The target is a bacterial AtuA-like ferredoxin-fold domain-containing protein.

Target sequence: MKIKLIDIAHGRSGDKGDAANVGIIAYDDAGYDIIKKHLTTERVKEHFKGICFGIIERYELPNLRALNFILNNTLGGGGTVSLKHDAQGKTLAAALLRMEIEV

Starting nanobody, numbered sequentially: EVQLVESGGGLVQPGGSLRLSCAASGFTFSIYTMAWYRQAPGKGRELVAGIFNFGGTLYADSVKGRFTISRDNAKNTLYLQMNSLRPEDTAVYYCAAEAGYRGGSGAGDHWGQGTLVTVSS

Here is the predicted structure of the unmutated complex.
């Protein structure tokens, strides 16, 4: 069964030096279990192929039902793959939320 | 030794404002995700607001638009600005810090002792 990440989580993104950060926050415990199991650094690296050229780090924040990704050496930092368009949903977080997960 | 010390609680009338502070020490504040939780009498502890190390924020639906979480990494201090307070906001408010776990389980979080906020006419 395929689900869209945006249906079980929301996200925030920002800059950290020459890297970008993407936080993915599940709406409930069930969503957190899904992202914890399936939203791997390998999947995120593939999703951002051609944009993120460095190592992706993942941190689990269970009290917040969230994962925080650090995308090292990423074009545009925490903005978009083009220019920063936060009001239009063109952030790295918005881009990641379009991922489909097979459960 | 990790310490989180909340302050700024008190008695306030409905519609009023309070600003909570949390002074942190014993860890590298700027790399931690920080949060405010609250616990009303007879209820479980619930998330109020969180702020990632990079500044992204999240809020419980019940406080969106009224509460603002912020951090000052230079002062190792977490804040919660509470506006338009309601009686249902009455609770002990706790500061929490979480570094996150790489690929692991369990919480490595730290908690303060809490500060009481009472909203009543």
């Amino acid at each position: 069964m395929k689900i869209k990440l945006i249906d079980i989580a929301h996200g925030r993104s920002g800059d950290k030096g020459d890297a970008a950060n993407v936080g993915i926050i599940a709406y409930d415990d069930a969503g957190y279990d899904i992202i914890k199991k399936h939203l791997t650094t390998e999947r995120v690296k593939e999703h951002f192929k051609g944009i993120c050229f460095g190592i992706i780090e993942r941190y689990e924040l269970p009290n917040l039902r969230a994962l925080n990704f650090i995308l090292n050496n990423t074009l545009g930092g925490g903005g978009t793959v083009s220019l920063k368009h936060d009001a239009q949903g063109k952030t790295l977080a918005a881009a990641l939320l379009r991922m489909e997960i097979e459960v | 030794e990790v310490q989180l010390v909340e302050s700024g609680g008190g008695l306030v009338q409905p519609g009023g404002s309070l600003r909570l502070s949390c002074a942190a020490s014993g860890f590298t504040f700027s790399i931690y995700t920080m949060a405010w939780y609250r616990q009303a009498p007879g209820k479980g502890r619930e998330l109020v607001a969180g702020i990632f190390n990079f500044g992204g924020t999240l809020y419980a639906d019940s406080v969106k638009g009224r509460f603002t979480i912020s951090r000052d990494n230079a002062k190792n201090t977490l804040y919660l600005q509470m506006n338009s307070l309601r009686p249902e906001d009455t609770a002990v408010y706790y500061c929490a810090a979480e570094a996150g776990y790489r690929g692991g389980s369990g919480a490595g979080d730290h908690w303060g002792q809490g500060t009481l906020v009472t909203v009543s006419s």

All structures and outcomes here are computed predictions, not measurements.

## Candidate 1: positions 57, 98 and 104

The binder takes tyrosine in place of Thr57, isoleucine in place of Glu98 and tyrosine in place of Gly104. In the starting design, the first reference, Thr57's backbone hydrogen-bonds to target Arg12, Glu98 rests on target Leu61, and Gly104 grazes target Glu60. Following these edits, the binder is predicted to bind less tightly, so none is kept. No reliable pose emerges to show which is responsible.

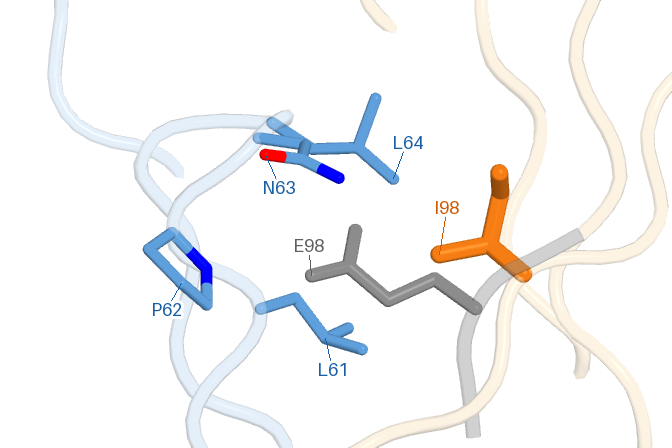
Isoleucine (orange) in place of binder Glu98 (gray), with target Leu61, Pro62, Asn63 and Leu64 in blue. In every panel, a dashed line is a polar contact in that particular model; the description keeps to bonds found in a majority of the models.

## Candidate 2: position 33

The edit is valine in place of Thr33, a CDR1 residue lying against target Leu61 and Leu64. With valine installed, the design is expected to prove a superior binder, and it becomes the reference. Val33 retains only the Leu61 contact. Trading a hydroxyl for a methyl probably suits this nonpolar spot while preserving the side chain's shape.

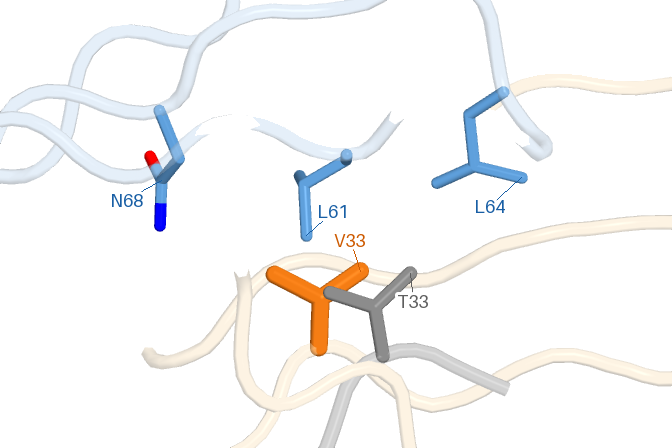
Valine in place of binder Thr33, with target Leu61, Leu64 and Asn68.

## Candidate 3: position 109

In CDR3, valine goes in place of Asp109, which hydrogen-bonds to target Asn63. Given this edit, binding is expected to improve, and the candidate becomes the reference. Val109 only brushes Asn63. The hydrogen bond may have been worth less than the cost of partly shielding a charge from water.

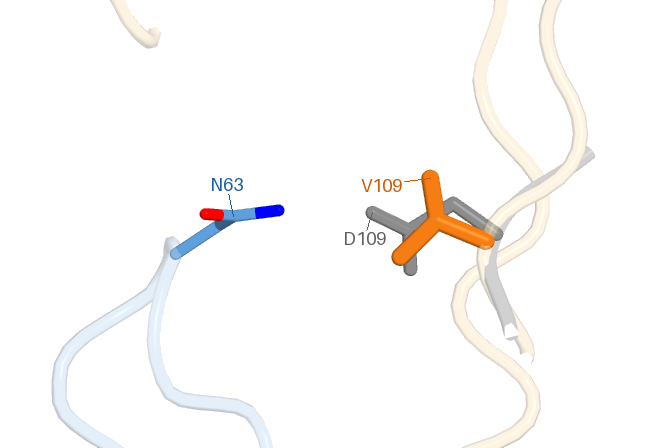
Valine in place of binder Asp109, with target Asn63.

## Candidate 4: position 98

The binder has aspartate in place of Glu98, which now only skims target Leu61 and Asn63. Carrying this edit, it roughly matches the reference in predicted binding, and the reference stands. Asp98 settles against Leu61, and binder Tyr37 and Tyr101 regain hydrogen bonds to the backbone of target Asn63 and Glu60, respectively. These added contacts bring no clear advantage.

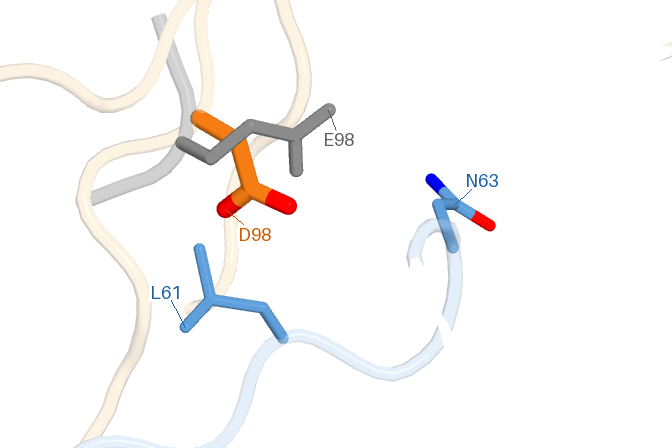
Aspartate in place of binder Glu98, with target Leu61 and Asn63.

## Candidate 5: position 101

The edit is tryptophan in place of Tyr101, a CDR3 residue resting on target Tyr59. The variant's predicted affinity decreases, so tyrosine stays. Trp101 meets target Ile70 instead, suggesting that the larger ring does not fit where tyrosine sits.

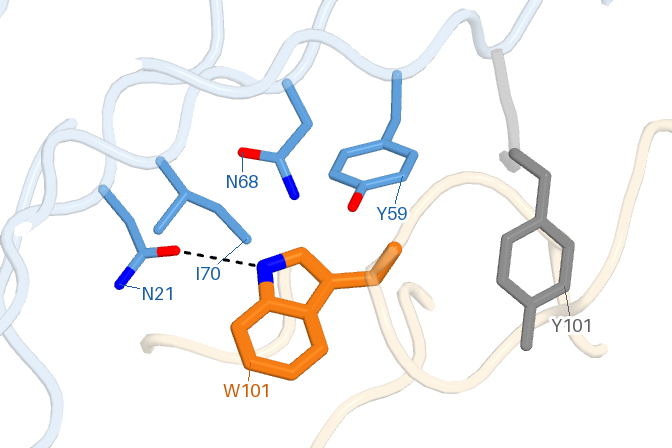
Tryptophan in place of binder Tyr101, with the old binder laid onto the new pose near target Tyr59 and Ile70.

## Candidate 6: position 53

In CDR2, serine goes in place of Asn53, which hydrogen-bonds to target Asn21 and Asn68. With serine, the binder is predicted to hold the target far less firmly, and the edit is dropped. Ser53 hardly reaches either partner, probably being too short to bridge them. Neighboring binder Phe54 also shifts from target Arg12 and Ser13 toward Lys16 and Ala20.

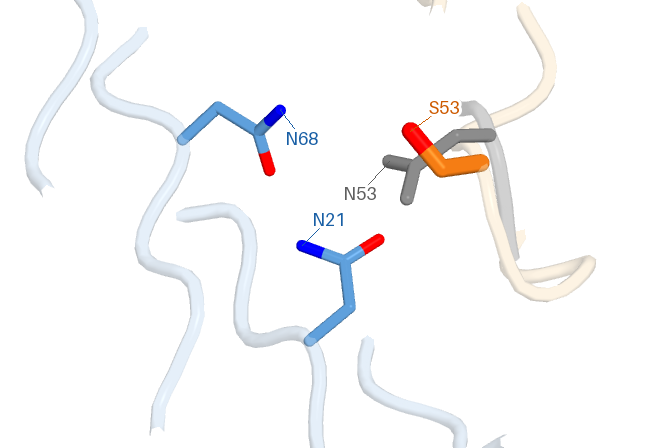
Serine in place of binder Asn53, with target Asn21 and Asn68.

## Candidate 7: positions 56, 58 and 109

The binder takes arginine in place of Gly56, isoleucine in place of Leu58 and leucine in place of Val109. In CDR2, Gly56 grazes target Arg12 and Leu58 leans on target Ile25, while Val109 in CDR3 skims target Asn63. Following these edits, it is predicted to bind far less tightly, and all are discarded. There is no dependable pose. Repulsion between the two arginines is conceivable, but no edit is isolated.

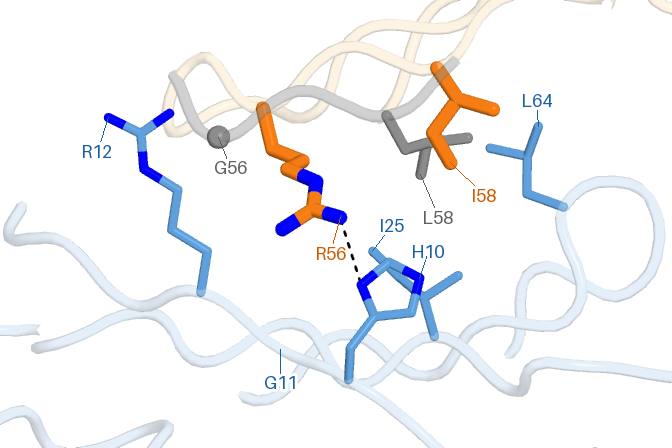
Arginine and isoleucine in place of binder Gly56 and Leu58, with target His10, Arg12 and Ile25.

## Candidate 8: position 58

The edit is valine in place of binder Leu58, which sits against target Ile25. With valine installed, the design is expected to be an inferior binder, so leucine remains. Val58 touches both Ile25 and target His10, so the contacts do not explain the decline. Leucine's longer reach may simply fill the space better.

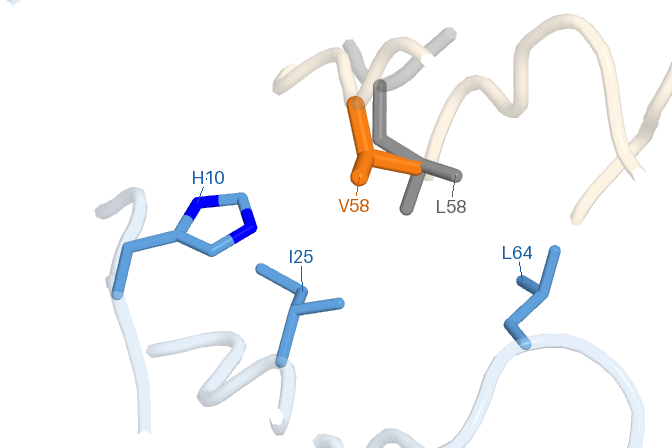
Valine in place of binder Leu58, with target His10, Ile25 and Leu64.

## Candidate 9: position 54

In CDR2, histidine goes in place of Phe54, whose ring lies on target Arg12, Ser13 and Asn21. Given this edit, expected binding is greatly diminished, and phenylalanine stays. His54 keeps Asn21 but moves toward target Gly14, Asp15 and Lys16. The smaller, more polar ring probably fills the site poorly, and new CDR3 contacts do not compensate.

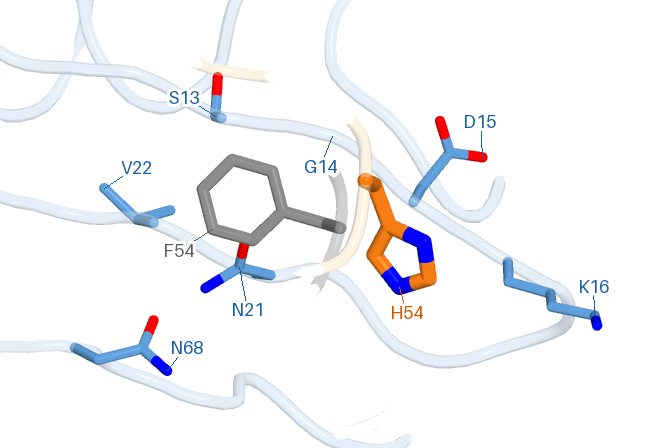
Histidine in place of binder Phe54, with target Gly14, Asp15, Lys16 and Asn21.

## Candidate 10: positions 56, 101 and 102

The binder has alanine in place of Gly56, phenylalanine in place of Tyr101 and proline in place of Arg102. Gly56 brushes target Arg12, Tyr101 rests on target Tyr59, and Arg102 skims target Glu57 and Tyr59. Carrying these edits, it underperforms the reference in predicted binding and is set aside. Ala56 meets Arg12, while Phe101 and Pro102 only graze Tyr59. A looser CDR3 is one possible cause.

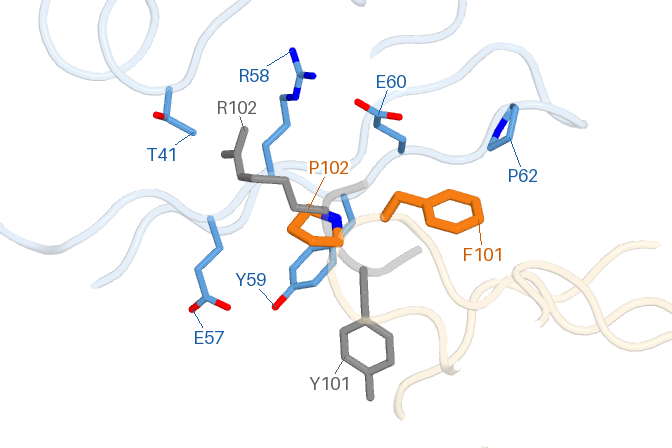
Phenylalanine and proline in place of binder Tyr101 and Arg102, with target Glu57, Tyr59 and Glu60.

## Candidate 11: positions 53, 101 and 102

Aspartate in place of binder Asn53 accompanies phenylalanine in place of Tyr101 and proline in place of Arg102. Asn53 hydrogen-bonds to target Asn21 and Asn68, and the CDR3 pair lies by target Tyr59 and Glu57. The variant's computed affinity decreases, leaving the reference unchanged. Asp53 keeps the Asn68 bond and trades Asn21 for a salt bridge with target Lys16. Phe101 scarcely meets Tyr59, and Pro102 has no lasting contact. The pair shared with candidate 10 is suspect, though never tested alone.

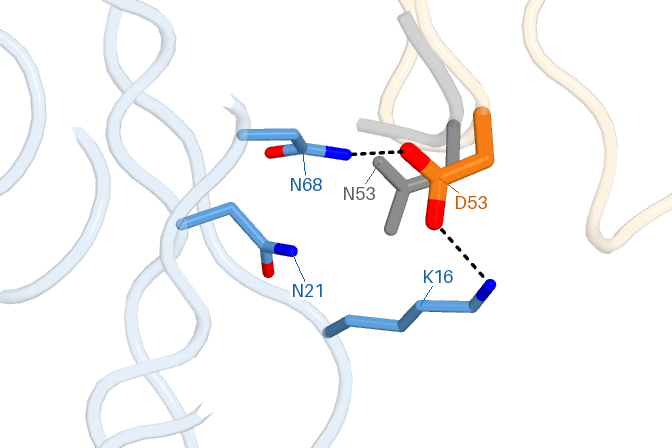
Aspartate in place of binder Asn53, with target Lys16, Asn21 and Asn68.

## Candidate 12: positions 31, 33 and 98

The binder takes aspartate in place of Ile31, threonine in place of Val33 and aspartate in place of Glu98. Ile31, in CDR1, has no stable contact, Val33 rests on target Leu61, and Glu98 grazes target Leu61 and Asn63. With these edits, the binder is predicted to hold the target more firmly, and it becomes the reference.

Asp31 forms a salt bridge with target Lys16, which binder Asn53 now also touches. Thr33 and Asp98 both lie against Leu61, and binder Tyr37 hydrogen-bonds to the Asn63 backbone. The salt bridge is a plausible cause, since Asp98 alone is neutral and threonine earlier trails valine, but no variant isolates it.

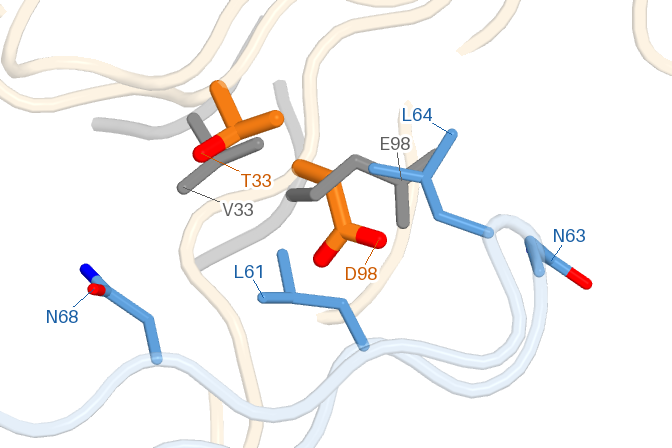
Threonine and aspartate in place of binder Val33 and Glu98, with target Leu61, Asn63 and Leu64.

## Candidate 13: position 53

The edit is leucine in place of binder Asn53, which now leans on target Lys16. Following this edit, the binder is predicted to bind far less tightly, so asparagine stays. No trustworthy pose results. Leucine is similar in size, but its nonpolar tip probably suits the nearby lysine and asparagines poorly.

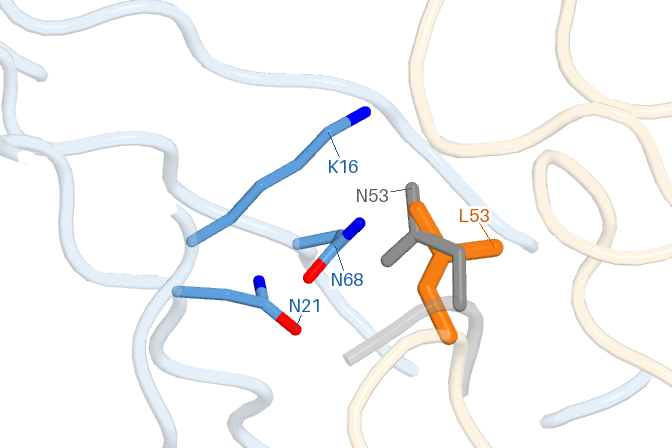
Leucine in place of binder Asn53, with target Lys16, Asn21 and Asn68.

## Candidate 14: position 109

Leucine goes in place of binder Val109, which lightly touches target Asn63. With leucine installed, the design is expected to prove a far inferior binder, and valine is retained. Leu109 presses against Asn63, while binder Tyr37 loses its packing there. The longer side chain may crowd out this framework contact.

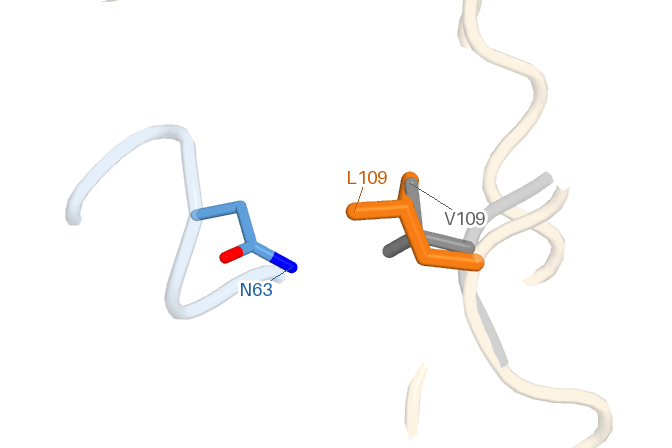
Leucine in place of binder Val109, with target Asn63.

## Candidate 15: position 98

The binder has glutamine in place of Asp98, which sits on target Leu61. Given this edit, expected binding falls sharply, so aspartate stays. Gln98 keeps Leu61 and hydrogen-bonds to the backbone of target Glu60. Binder Tyr101 loses its own bond there and moves toward target Lys16 and Ile70, while binder Phe54 loses some packing. Since the equally long glutamate is tolerated, the swap from acid to amide probably matters more than length.

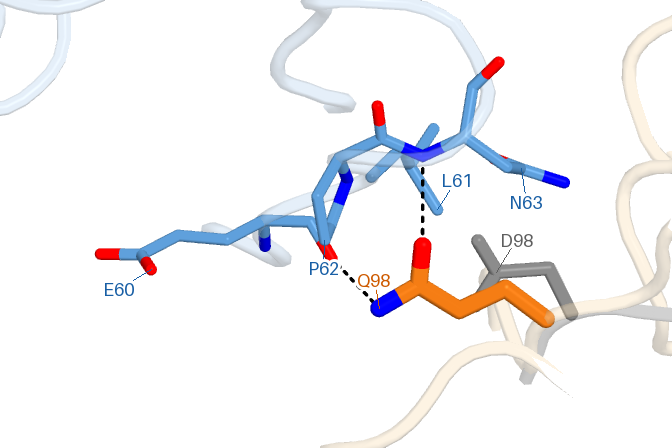
Glutamine in place of binder Asp98, with target Glu60, Leu61 and Asn63.

## Candidate 16: positions 54, 98 and 101

The binder takes leucine in place of Phe54, valine in place of Asp98 and asparagine in place of Tyr101. Phe54 covers target Arg12, Ser13, Gly14, Asn21, Gly23 and Asn68. Asp98 meets target Leu61, and Tyr101 rests on target Pro62 while pairing backbones with Glu60. The variant's predicted affinity decreases steeply, and no edit is kept. Without a reliable pose the cause is unclear, though losing both aromatic rings could remove much of the packing.

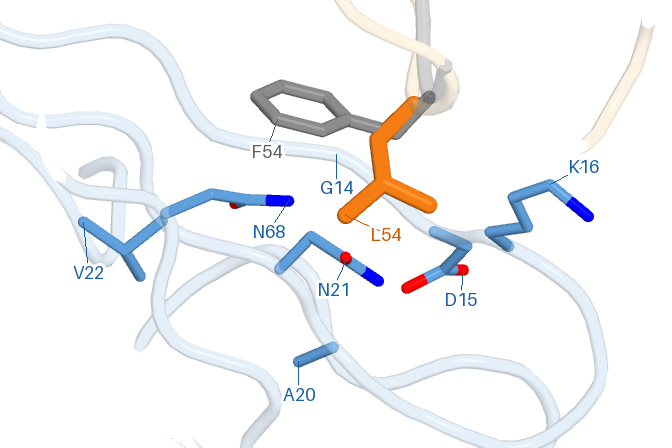
Leucine in place of binder Phe54, laid onto the earlier design's pose near target Gly14, Asn21 and Asn68.

## Candidate 17: position 53

The edit is glutamate in place of Asn53, the binder residue resting on target Lys16. With glutamate, the binder is predicted to hold the target much less firmly, and the reference stands. Glu53 hydrogen-bonds to target Asn21 and Asn68, but binder Phe54 loses target Gly23 and Asn68. The longer side chain may make its bonds at the expense of the neighboring ring's fit.

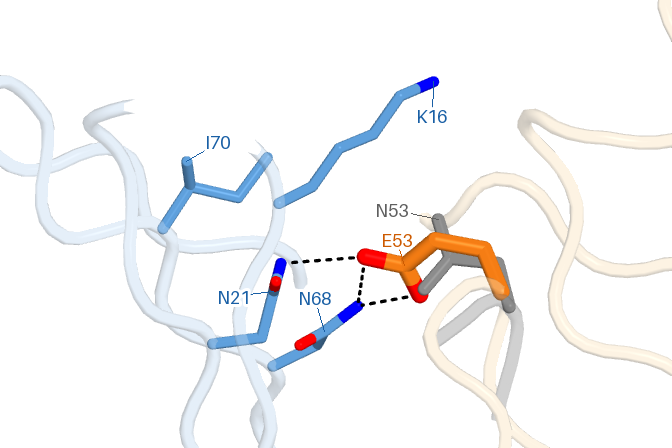
Glutamate in place of binder Asn53, with target Lys16, Asn21 and Asn68.

## Candidate 18: position 33

Glutamate goes in place of binder Thr33, which lies against target Leu61. Following this edit, the binder is predicted to bind far less tightly, so threonine remains. Glu33 touches target Leu61 and Leu64 and hydrogen-bonds to Asn68. However, binder Tyr101 loses its backbone bond to target Glu60, and binder Arg102 its salt bridge with target Glu57. A long, charged side chain among leucines is probably costly and may displace CDR3.

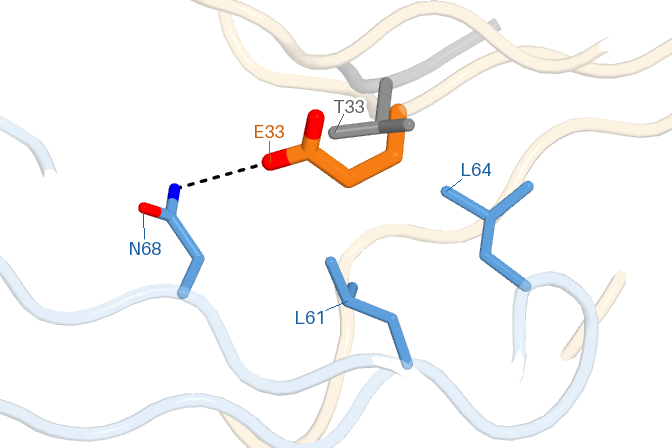
Glutamate in place of binder Thr33, with target Leu61, Leu64 and Asn68.

## The resulting design

Candidate 12 is the best overall, with a confidently modelled interface and far better predicted binding than the start. It differs from the start by aspartate in place of Ile31, aspartate in place of Glu98 and valine in place of Asp109.

Final sequence: EVQLVESGGGLVQPGGSLRLSCAASGFTFSDYTMAWYRQAPGKGRELVAGIFNFGGTLYADSVKGRFTISRDNAKNTLYLQMNSLRPEDTAVYYCAADAGYRGGSGAGVHWGQGTLVTVSS

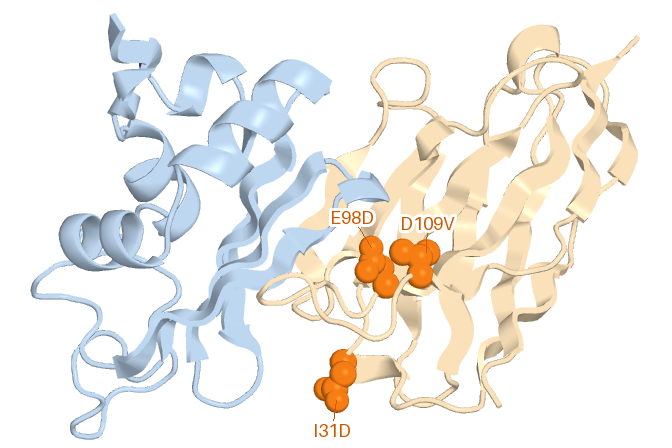
The whole complex, with the target pale blue, the binder pale orange and side chains that differ from the start as orange spheres.

## What the target wants

The predictions favor a CDR2 fitted closely to the target's strands. Binder Phe54 supplies a nonpolar ring over target Arg12 to Gly14 and Asn21, where histidine is a poor substitute. Position 53 favors asparagine's compact, neutral amide, with serine, leucine and glutamate each far worse. Leucine beats valine at position 58, against target Ile25. Binder Phe52 and the framework residues Tyr37 and Leu47 also form the interface, though no edit tests them.

Around target Leu61 and Asn63, the predictions favor compact side chains: valine or threonine at binder position 33, and valine over aspartate or leucine at 109. Position 98 accepts either acid but not glutamine. In the best design, binder Tyr101 pairs with the backbone of target Glu60, while binder Asp31 and Arg102 complement target Lys16 and Glu57, although neither salt bridge is tested alone.

The predictions argue against tryptophan at 101, glutamate at 33 and, more broadly, longer side chains that gain contacts of their own while disturbing those of binder Tyr37, Phe54 or Tyr101.